Tuning a nanobody against an acylphosphatase

The target is an acylphosphatase from the bacterial candidate phyla.

Target sequence: MPEYQKMRVFGRVQRVLFRDSARRRAAASGLTGYVRNAEDGSLEIVAAGDGAKVAELFEWAKRGPIFARVDRYEISAVSFPETFGDFIIKY

Starting nanobody, numbered sequentially along the chain: QVQLQESGGGLVQAGGSLRLSCAASGNFSRLNIMGWYRQAPGKEREFVAGILSSGTTQYADSVKGRFTISRDNAKNTVYLQMNSLKPEDTAVYYCAVDATLAPRPTPDDQYWGQGTQVTVSS

Predicted starting complex, target first:
Amino acid sequence: MPEYQKMRVFGRVQRVLFRDSARRRAAASGLTGYVRNAEDGSLEIVAAGDGAKVAELFEWAKRGPIFARVDRYEISAVSFPETFGDFIIKY
Amino acid sequence: QVQLQESGGGLVQAGGSLRLSCAASGNFSRLNIMGWYRQAPGKEREFVAGILSSGTTQYADSVKGRFTISRDNAKNTVYLQMNSLKPEDTAVYYCAVDATLAPRPTPDDQYWGQGTQVTVSS
């Protein structure tokens, strides 16, 4: 099964253009996966591709776009039964 | 780096309208997000509205339906049309941008203006 890196971001992270910003940056870096708003108010990023580029995306996400306030984050590895062909926003 | 020039603030009666403008200039390859914070006396800065270069927008719930954000990518300018203004909209409004600098991106690519006062009298 493909392995992805997962980041959970907590704070004022929803409804501040975080998902759109993450998708644009991930796509520009050739990464696959998704970003979504979780029901608990956090933001979830799942990414695979060049390890340096994944690290770069996650480093940015520790601050987020200009309107976000990131209070804390969690990073882990996850496995999915499917491969993403692109980087998408999941709703 | 990136300079922001704000205009359009002022004093207005409740129910009135104002239009804020903010022009960005400097050494950047892309303005990823342009938008507005506000800060009322004794309160933390609050997100108001933001717009991506693609035109995708996001608004704070408190301003939805009353405020409209737009941008002119050729002029690197963001606008905030504020209609049906209420006394609780009184604040200093800050233009804010999230930019990719040329030729090298940096982690610190966020810039804020000096702010413009909006005062809504009852």
């Amino acid at each position: 099964m493909p392995e992805y890196q997962k980041m959970r971001v907590f704070g004022r992270v929803q409804r501040v253009l975080f998902r759109d910003s993450a998708r644009r940056r991930a796509a520009a870096s050739g990464l696959t996966g998704y970003v979504r708003n979780a029901e608990d108010g956090s933001l979830e990023i799942v990414a695979a591709g060049d390890g340096a580029k994944v690290a770069e995306l996650f480093e940015w996400a520790k601050r987020g776009p200009i309107f976000a306030r990131v209070d804390r984050y969690e990073i882990s590895a996850v496995s999915f039964p499917e491969t993403f062909g692109d980087f998408i926003i999941k709703y | 780096q990136v300079q922001l020039q704000e205009s359009g603030g002022g004093l207005v009666q409740a129910g009135g309208s104002l239009r804020l403008s903010c022009a960005a200039s400097g050494n950047f390859s892309r303005l990823n997000i342009m938008g507005w914070y506000r800060q009322a006396p004794g309160k933390e800065r609050e997100f108001v509205a933001g717009i991506l270069s693609s035109g995708t927008t996001q608004y704070a719930d408190s301003v939805k339906g009353r405020f409209t954000i737009s941008r002119d990518n050729a002029k690197n300018t963001v606008y905030l049309q504020m209609n049906s203004l209420k006394p609780e909209d009184t604040a200093v409004y800050y233009c804010a941008v999230d930019a990719t600098l040329a030729p090298r991106p940096t982690p610190d690519d966020q810039y804020w203006g000096q702010g413009t006062q909006v005062t809504v009298s009852s």

All structures and binding changes described here come from computer predictions, and none has been measured.

Round 1. T56K and Q58W alter the nanobody's CDR2, where T56 grazes target L17 and D20, and Q58 rests against target R15 and L17. Would this variant be expected to lose grip? Result: Yes, its predicted grip loosens. The model cannot place it reliably, perhaps because the larger side chains crowd target L17. Only improvements are carried forward, so the starting design remains the parent, the best design so far.

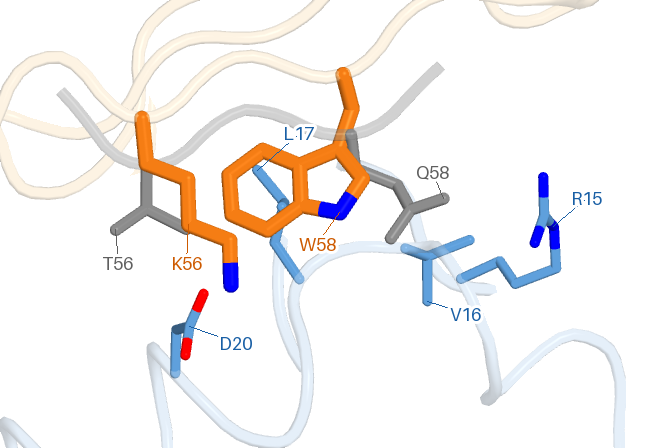
Q58W and T56K beside target R15, V16, L17 and D20, with old side chains gray, new ones orange and target residues blue. In every panel, a dashed line is a polar contact in that particular model; the discussion ignores those that don't recur across predictions.

Round 2. D109Q removes a charge from a CDR3 residue that has no lasting contact with the target. Does predicted binding get worse or better? Result: Most likely neither, and the parent stays. Q109 finds no steady partner either, which may explain the tolerance. Elsewhere, binder N32 loses its hydrogen bond to target R24 and binder I33 leaves target L17, at no evident cost.

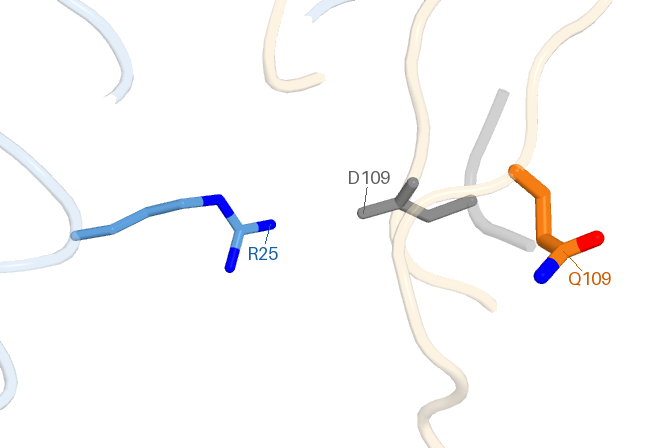
D109Q, shown with target R25.

Round 3. I33M and M34E change neighbors in CDR1. I33 lies against target L17 and F67, while M34 only brushes F67. Does the pair disrupt the modelled association? Result: Yes, it is predicted to be disrupted. No dependable binding arrangement emerges. Methionine may fit this hydrophobic patch less well than branched isoleucine, or glutamate may unsettle a position that usually faces a nanobody's core.

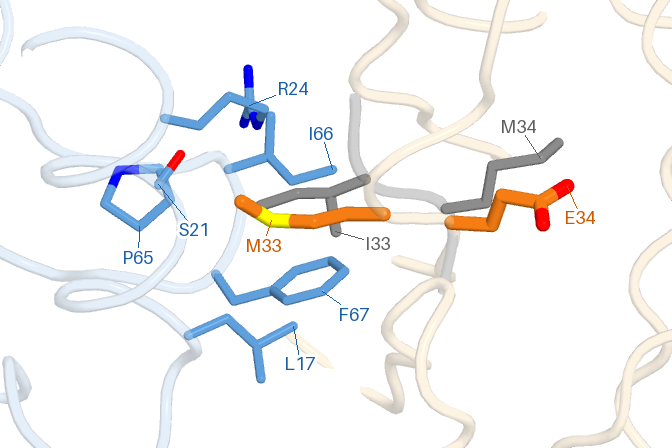
I33M and M34E among target L17, S21, R24, P65, I66 and F67.

Round 4. L52R replaces a CDR2 leucine that sits against target L17 and D20, and A96V enlarges a CDR3 alanine tucked against target I66 and F67. Is the predicted effect on affinity enhancing, neutral or detrimental? Result: Detrimental. The variant's placement is uncertain. Arginine could in principle pair with target D20, but its charge may suit L17 poorly, and valine may need more room than there is.

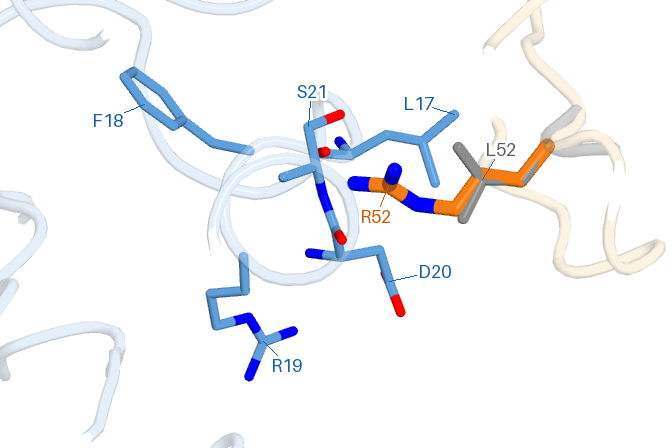
L52R laid onto the parent's pose, near target L17, F18, R19, D20 and S21.

Round 5. D108S and D109E change adjacent CDR3 aspartates, neither in steady contact with the target. Is the variant predicted to be a stronger binder than the parent, or a weaker one? Result: A weaker one. It has no trustworthy docked structure, and the parent's contacts do not explain the loss.

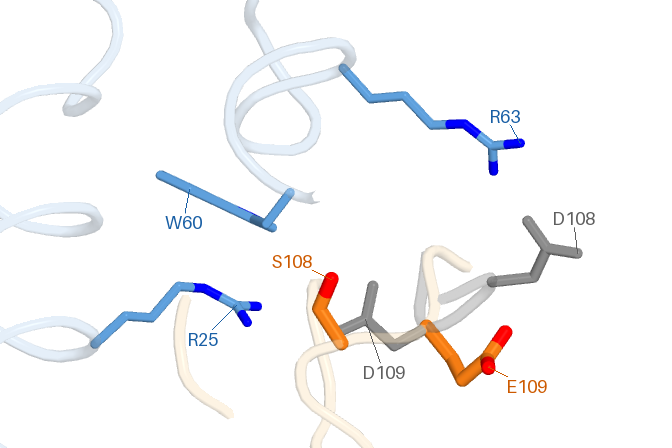
D108S and D109E laid onto the parent's pose, with target R25, W60 and R63.

Round 6. G50R puts a long, charged side chain on a CDR2 glycine that lightly touches target L17 and F67. Does it weaken or strengthen computed binding? Result: It weakens it greatly. The model no longer settles on a complex. Because this change comes alone, the loss belongs to position 50, where glycine probably leaves space that the target's hydrophobic side chains need.

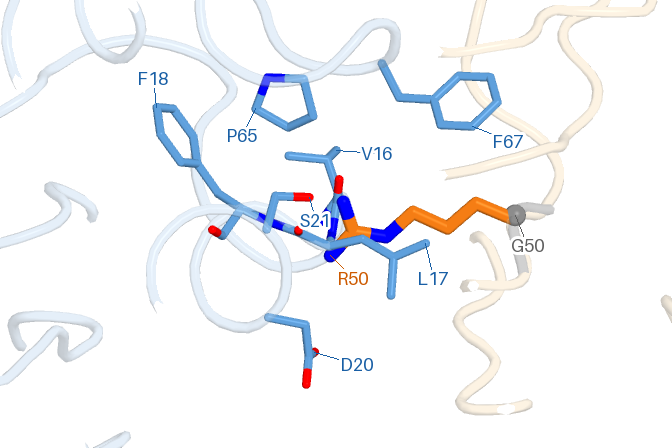
G50R laid onto the parent's pose, among target residues including V16, L17, F18 and F67.

Round 7. N32D gives a negative charge to a CDR1 residue that hydrogen-bonds to target R24. If this variant were made, would we expect it to lose grip? Result: No, its predicted grip tightens, and it becomes the parent. D32 rests against target R24 and forms a salt bridge with it. Binder D98 and Q110 gain contact with target P65 and R63, respectively, while binder F47 leaves target V16. The likely benefit is that aspartate complements the arginine's charge with almost no change in shape.

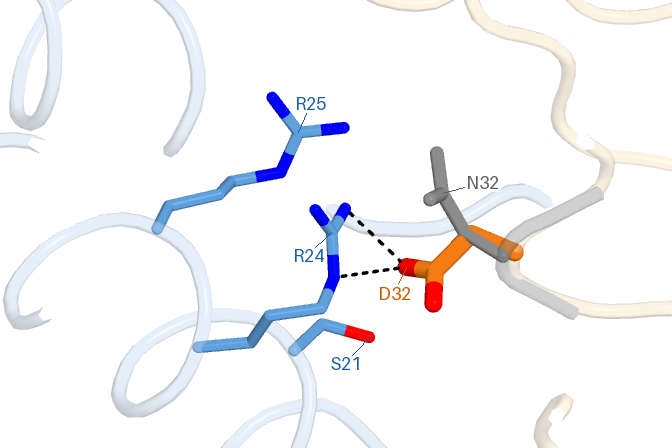
N32D beside target S21, R24 and R25.

Round 8. I33L reshapes the side chain lying against target L17 and F67, and G50W adds a large ring where glycine just reaches the same pair. Is binding predicted to get worse or better? Result: Much worse, most likely. The model offers no reliable complex. Crowding at position 50 would agree with round 6, although I33L may contribute too.

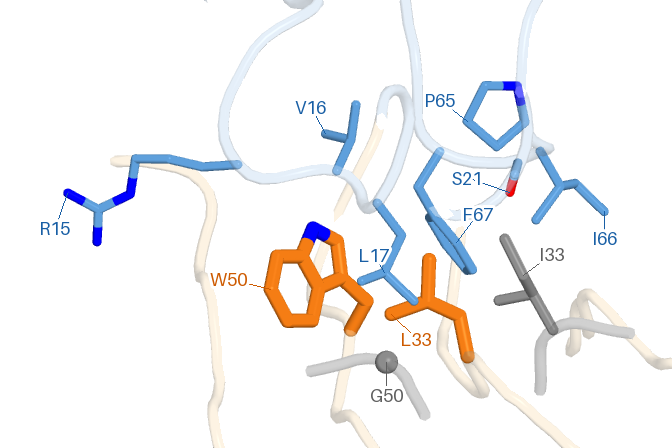
I33L and G50W with target residues including V16, L17, I66 and F67.

Round 9. Q58K places a positive charge where glutamine leans on target R15 and L17. Does it disrupt association in the model? Result: Yes, predicted association is severely disrupted. The new contacts cannot be read with confidence, but repulsion from target R15 is plausible. Uncharged tryptophan was also part of a loss in round 1, so glutamine's size and shape may matter as well.

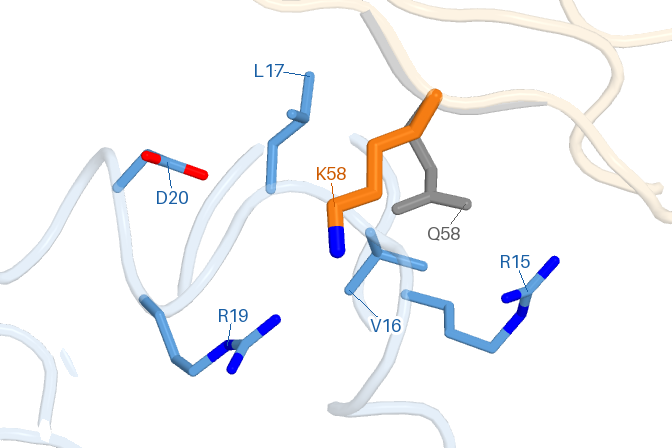
Q58K laid onto the parent's pose, near target R15, V16, L17, R19 and D20.

Round 10. M34L changes a residue that skims target F67. Q110L replaces a CDR3 glutamine that contacts target R63 and I66 and hydrogen-bonds to the backbone of target G64. How should the computed effect on affinity be classed: enhancing, neutral or detrimental? Result: Strongly detrimental. No convincing placement is found. Leucine's side chain cannot make hydrogen bonds, which is a likely cause, though the effect of M34L cannot be separated out.

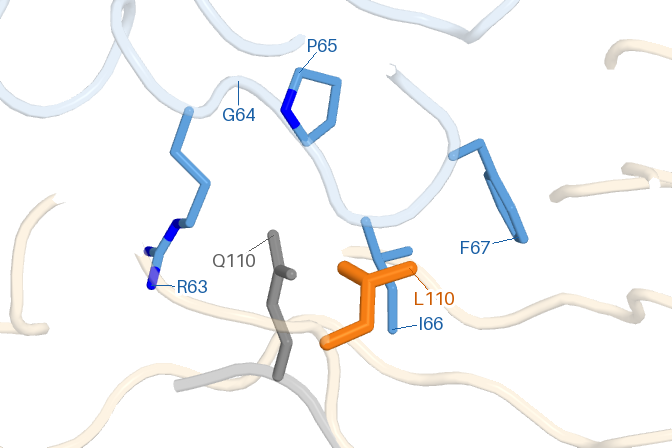
Q110L laid onto the parent's pose, along target R63, G64, P65, I66 and F67.

Round 11. T57D in CDR2 and Y111I in CDR3 change residues at the fringe of the interface, which graze target L17 and I66, respectively. Which does the model describe, a stronger binder than the parent or a weaker one? Result: A stronger predicted binder, and both changes join N32D in the parent. The new residues touch the same partners just as lightly, so the contacts neither explain the gain nor show which change supplies it.

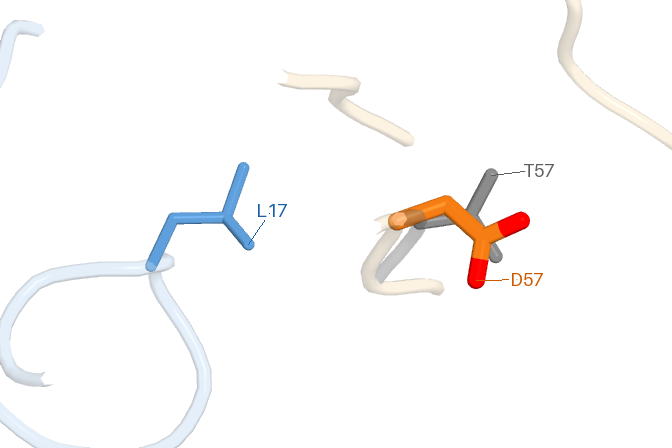
T57D near target L17.

Round 12. D32H removes the aspartate, which in the current parent forms a salt bridge with target R25. P107R replaces a CDR3 proline resting on target R63. Do they weaken or strengthen predicted binding? Result: They weaken it. H32 touches and hydrogen-bonds to target R24, R107 has no steady partner, and binder D108 gains salt bridges to target R24 and R25. However, binder Y37 loses its hydrogen bond to the target I66 backbone, and binder D98 and P105 leave target P65 and W60, respectively. The new charge pairs apparently do not make up for what is lost.

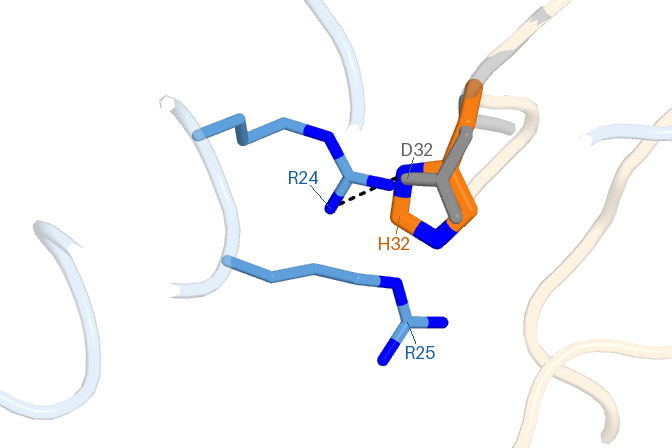
D32H beside target R24 and R25.

Round 13. L52M and Y59G both fall in CDR2, where L52 nestles against target L17 and D20, and Y59 brushes target R15. Would this variant's modelled grip slip? Result: No, it is predicted to tighten, and both changes enter the parent. M52 keeps the leucine's partners, G59 makes no lasting contact, and binder K64 no longer sits close to target R15. Flexible methionine may fit better, or separating those positive charges may help. This round cannot distinguish the two.

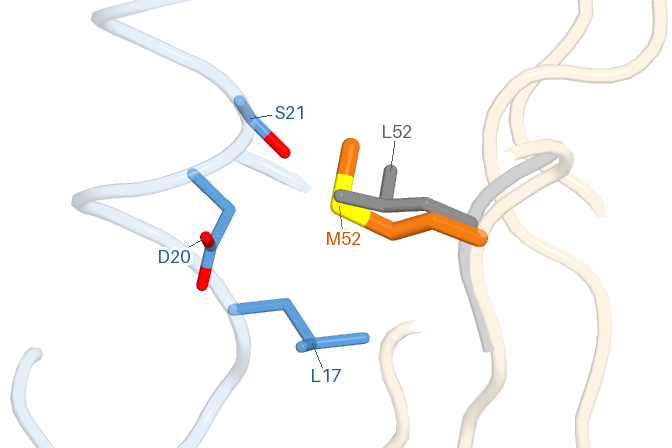
L52M beside target L17, D20 and S21.

Round 14. R30P and I111P put prolines into CDR1 and CDR3. R30 lies against target R24 despite their like charges, and I111 just reaches target I66. Should we expect worse or better binding? Result: Most likely worse, the model predicts. Neither proline holds a target contact. Binder D32 gains packing against target R24 but loses its salt bridge to R25, while binder S53 hydrogen-bonds to R24 and binder L101 meets R25. Binder D98 leaves target P65, and binder Q110 loses its bond to the target G64 backbone. Proline's rigid backbone may be distorting the loops.

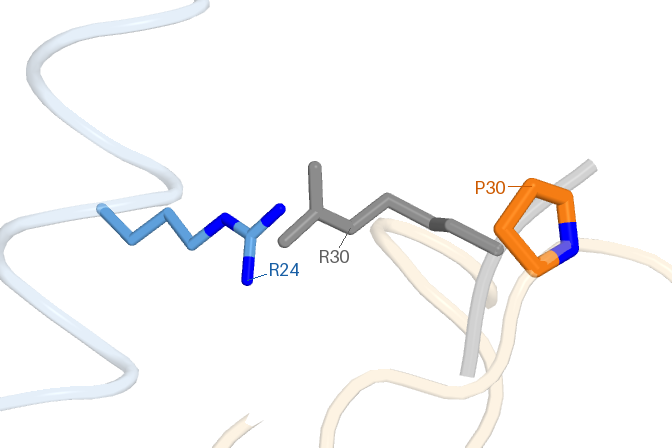
R30P next to target R24.

Round 15. G50T adds a small branched side chain where glycine skims target L17 and F67. D98N neutralizes a CDR3 aspartate that lies along target P65 and I66 and hydrogen-bonds to the I66 backbone. Is association predicted to be disrupted? Result: Yes, severely. The bound arrangement becomes uncertain. Even threonine may be too large for position 50, or asparagine may be a poorer partner for the target's backbone.

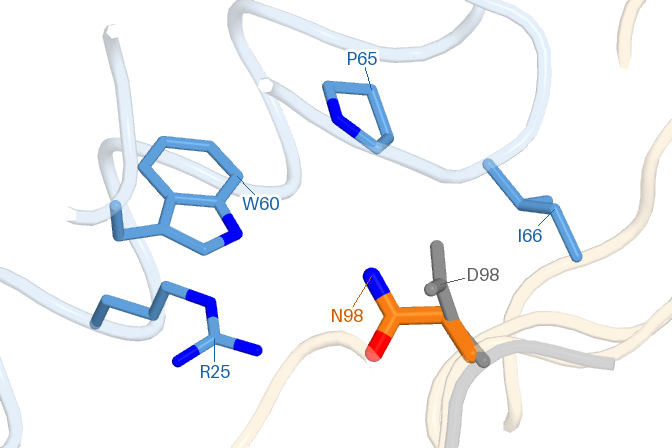
D98N laid onto the parent's pose, with target R25, W60, P65 and I66.

Round 16. M52L and I111Y restore two starting residues. M52 contacts target L17 and D20, and I111 grazes target I66. Is the expected effect on affinity enhancing, neutral or detrimental? Result: Detrimental. L52 keeps target D20 but loses L17, Y111 still grazes target I66, and binder D98 slips off target P65. Since binder D57 and G59 remain, at least one of M52 and I111 seems to be useful, possibly through methionine's reach toward L17.

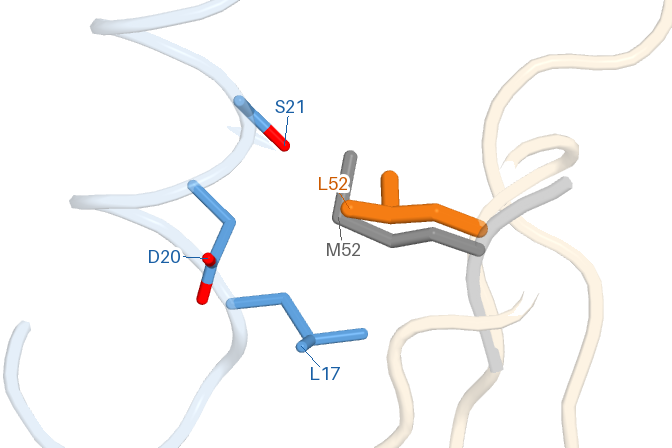
M52L beside target L17, D20 and S21.

Round 17. I51W enlarges a CDR2 residue in slight contact with target L17, and D98F replaces the aspartate that engages target P65, I66 and the I66 backbone. Is this a stronger or weaker predicted binder than the parent? Result: A far weaker one. The model cannot dock it with confidence. Phenylalanine adds bulk and gives up side-chain hydrogen bonding, while tryptophan may strain the nanobody's own packing. Either could be responsible.

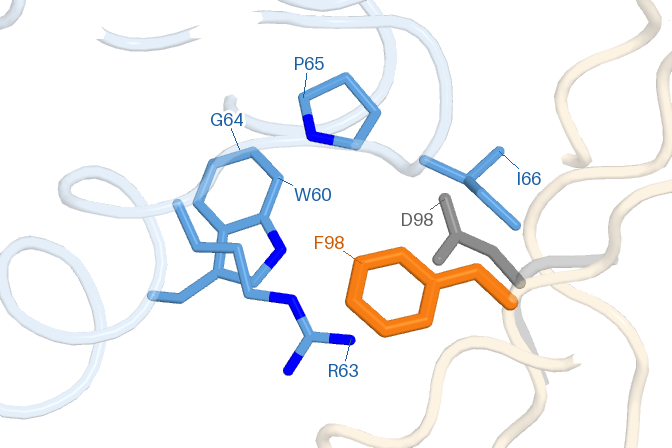
D98F laid onto the parent's pose, near target W60, R63, G64, P65 and I66.

Round 18. I51F and P107K change residues that, in this parent, only brush target L17 and R63, respectively. Does modelled binding weaken or strengthen? Result: It weakens sharply. There is no reliable complex to inspect. Lysine may be repelled by target R63, losing proline may loosen CDR3, or position 51 may lack room for an aromatic ring, which would also fit round 17.

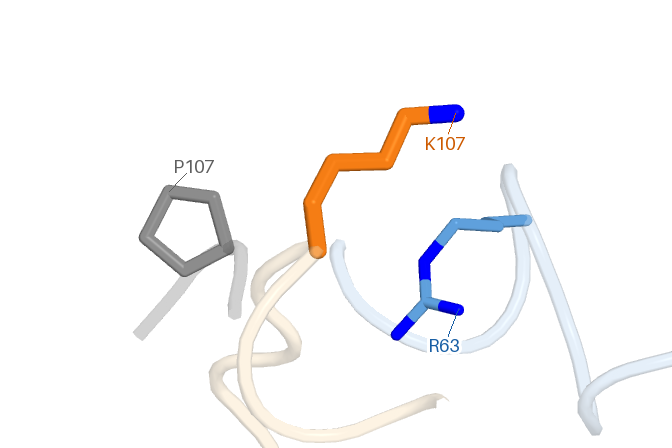
P107K near target R63.

The best design is the one from round 13, carrying N32D, L52M, T57D, Y59G and Y111I. It is predicted to bind far better than the starting nanobody, although confidence in its modelled interface is only moderate.

Final sequence: QVQLQESGGGLVQAGGSLRLSCAASGNFSRLDIMGWYRQAPGKEREFVAGIMSSGTDQGADSVKGRFTISRDNAKNTVYLQMNSLKPEDTAVYYCAVDATLAPRPTPDDQIWGQGTQVTVSS

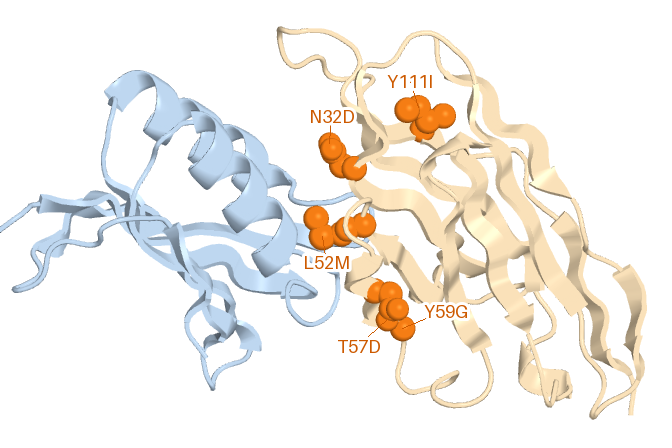
The whole final complex, with the target pale blue, the binder pale orange and the side chains that differ from the start as orange spheres.

What does this target want from a binder? The predictions favor a close hydrophobic fit around target L17, I66 and F67. Binder I33, Y37, F47 and A96 surround F67, binder A96 and W112 meet I66, and binder I33 and M52 cover L17. Polar side chains complete the fit: binder D98 and Q110 hydrogen-bond to the target backbone at I66 and G64, and neutral binder Q58 lies against target R15 and L17.

The predictions also favor an acidic residue at binder position 32, the only gain traced to a single change. In the final model, D32 forms salt bridges with both target R24 and R25. T57D with Y111I, and L52M with Y59G, are favored as pairs, with their individual contributions unresolved.

The clearest things to avoid in the binder, by these predictions, are arginine in place of G50 and lysine in place of Q58. Every variant with a side chain at position 50 fares far worse, so glycine is the safest choice there. Evidence from paired changes, which is less direct, also argues against replacing D98 or Q110, putting aromatic rings at position 51, and adding prolines at positions 30 and 111.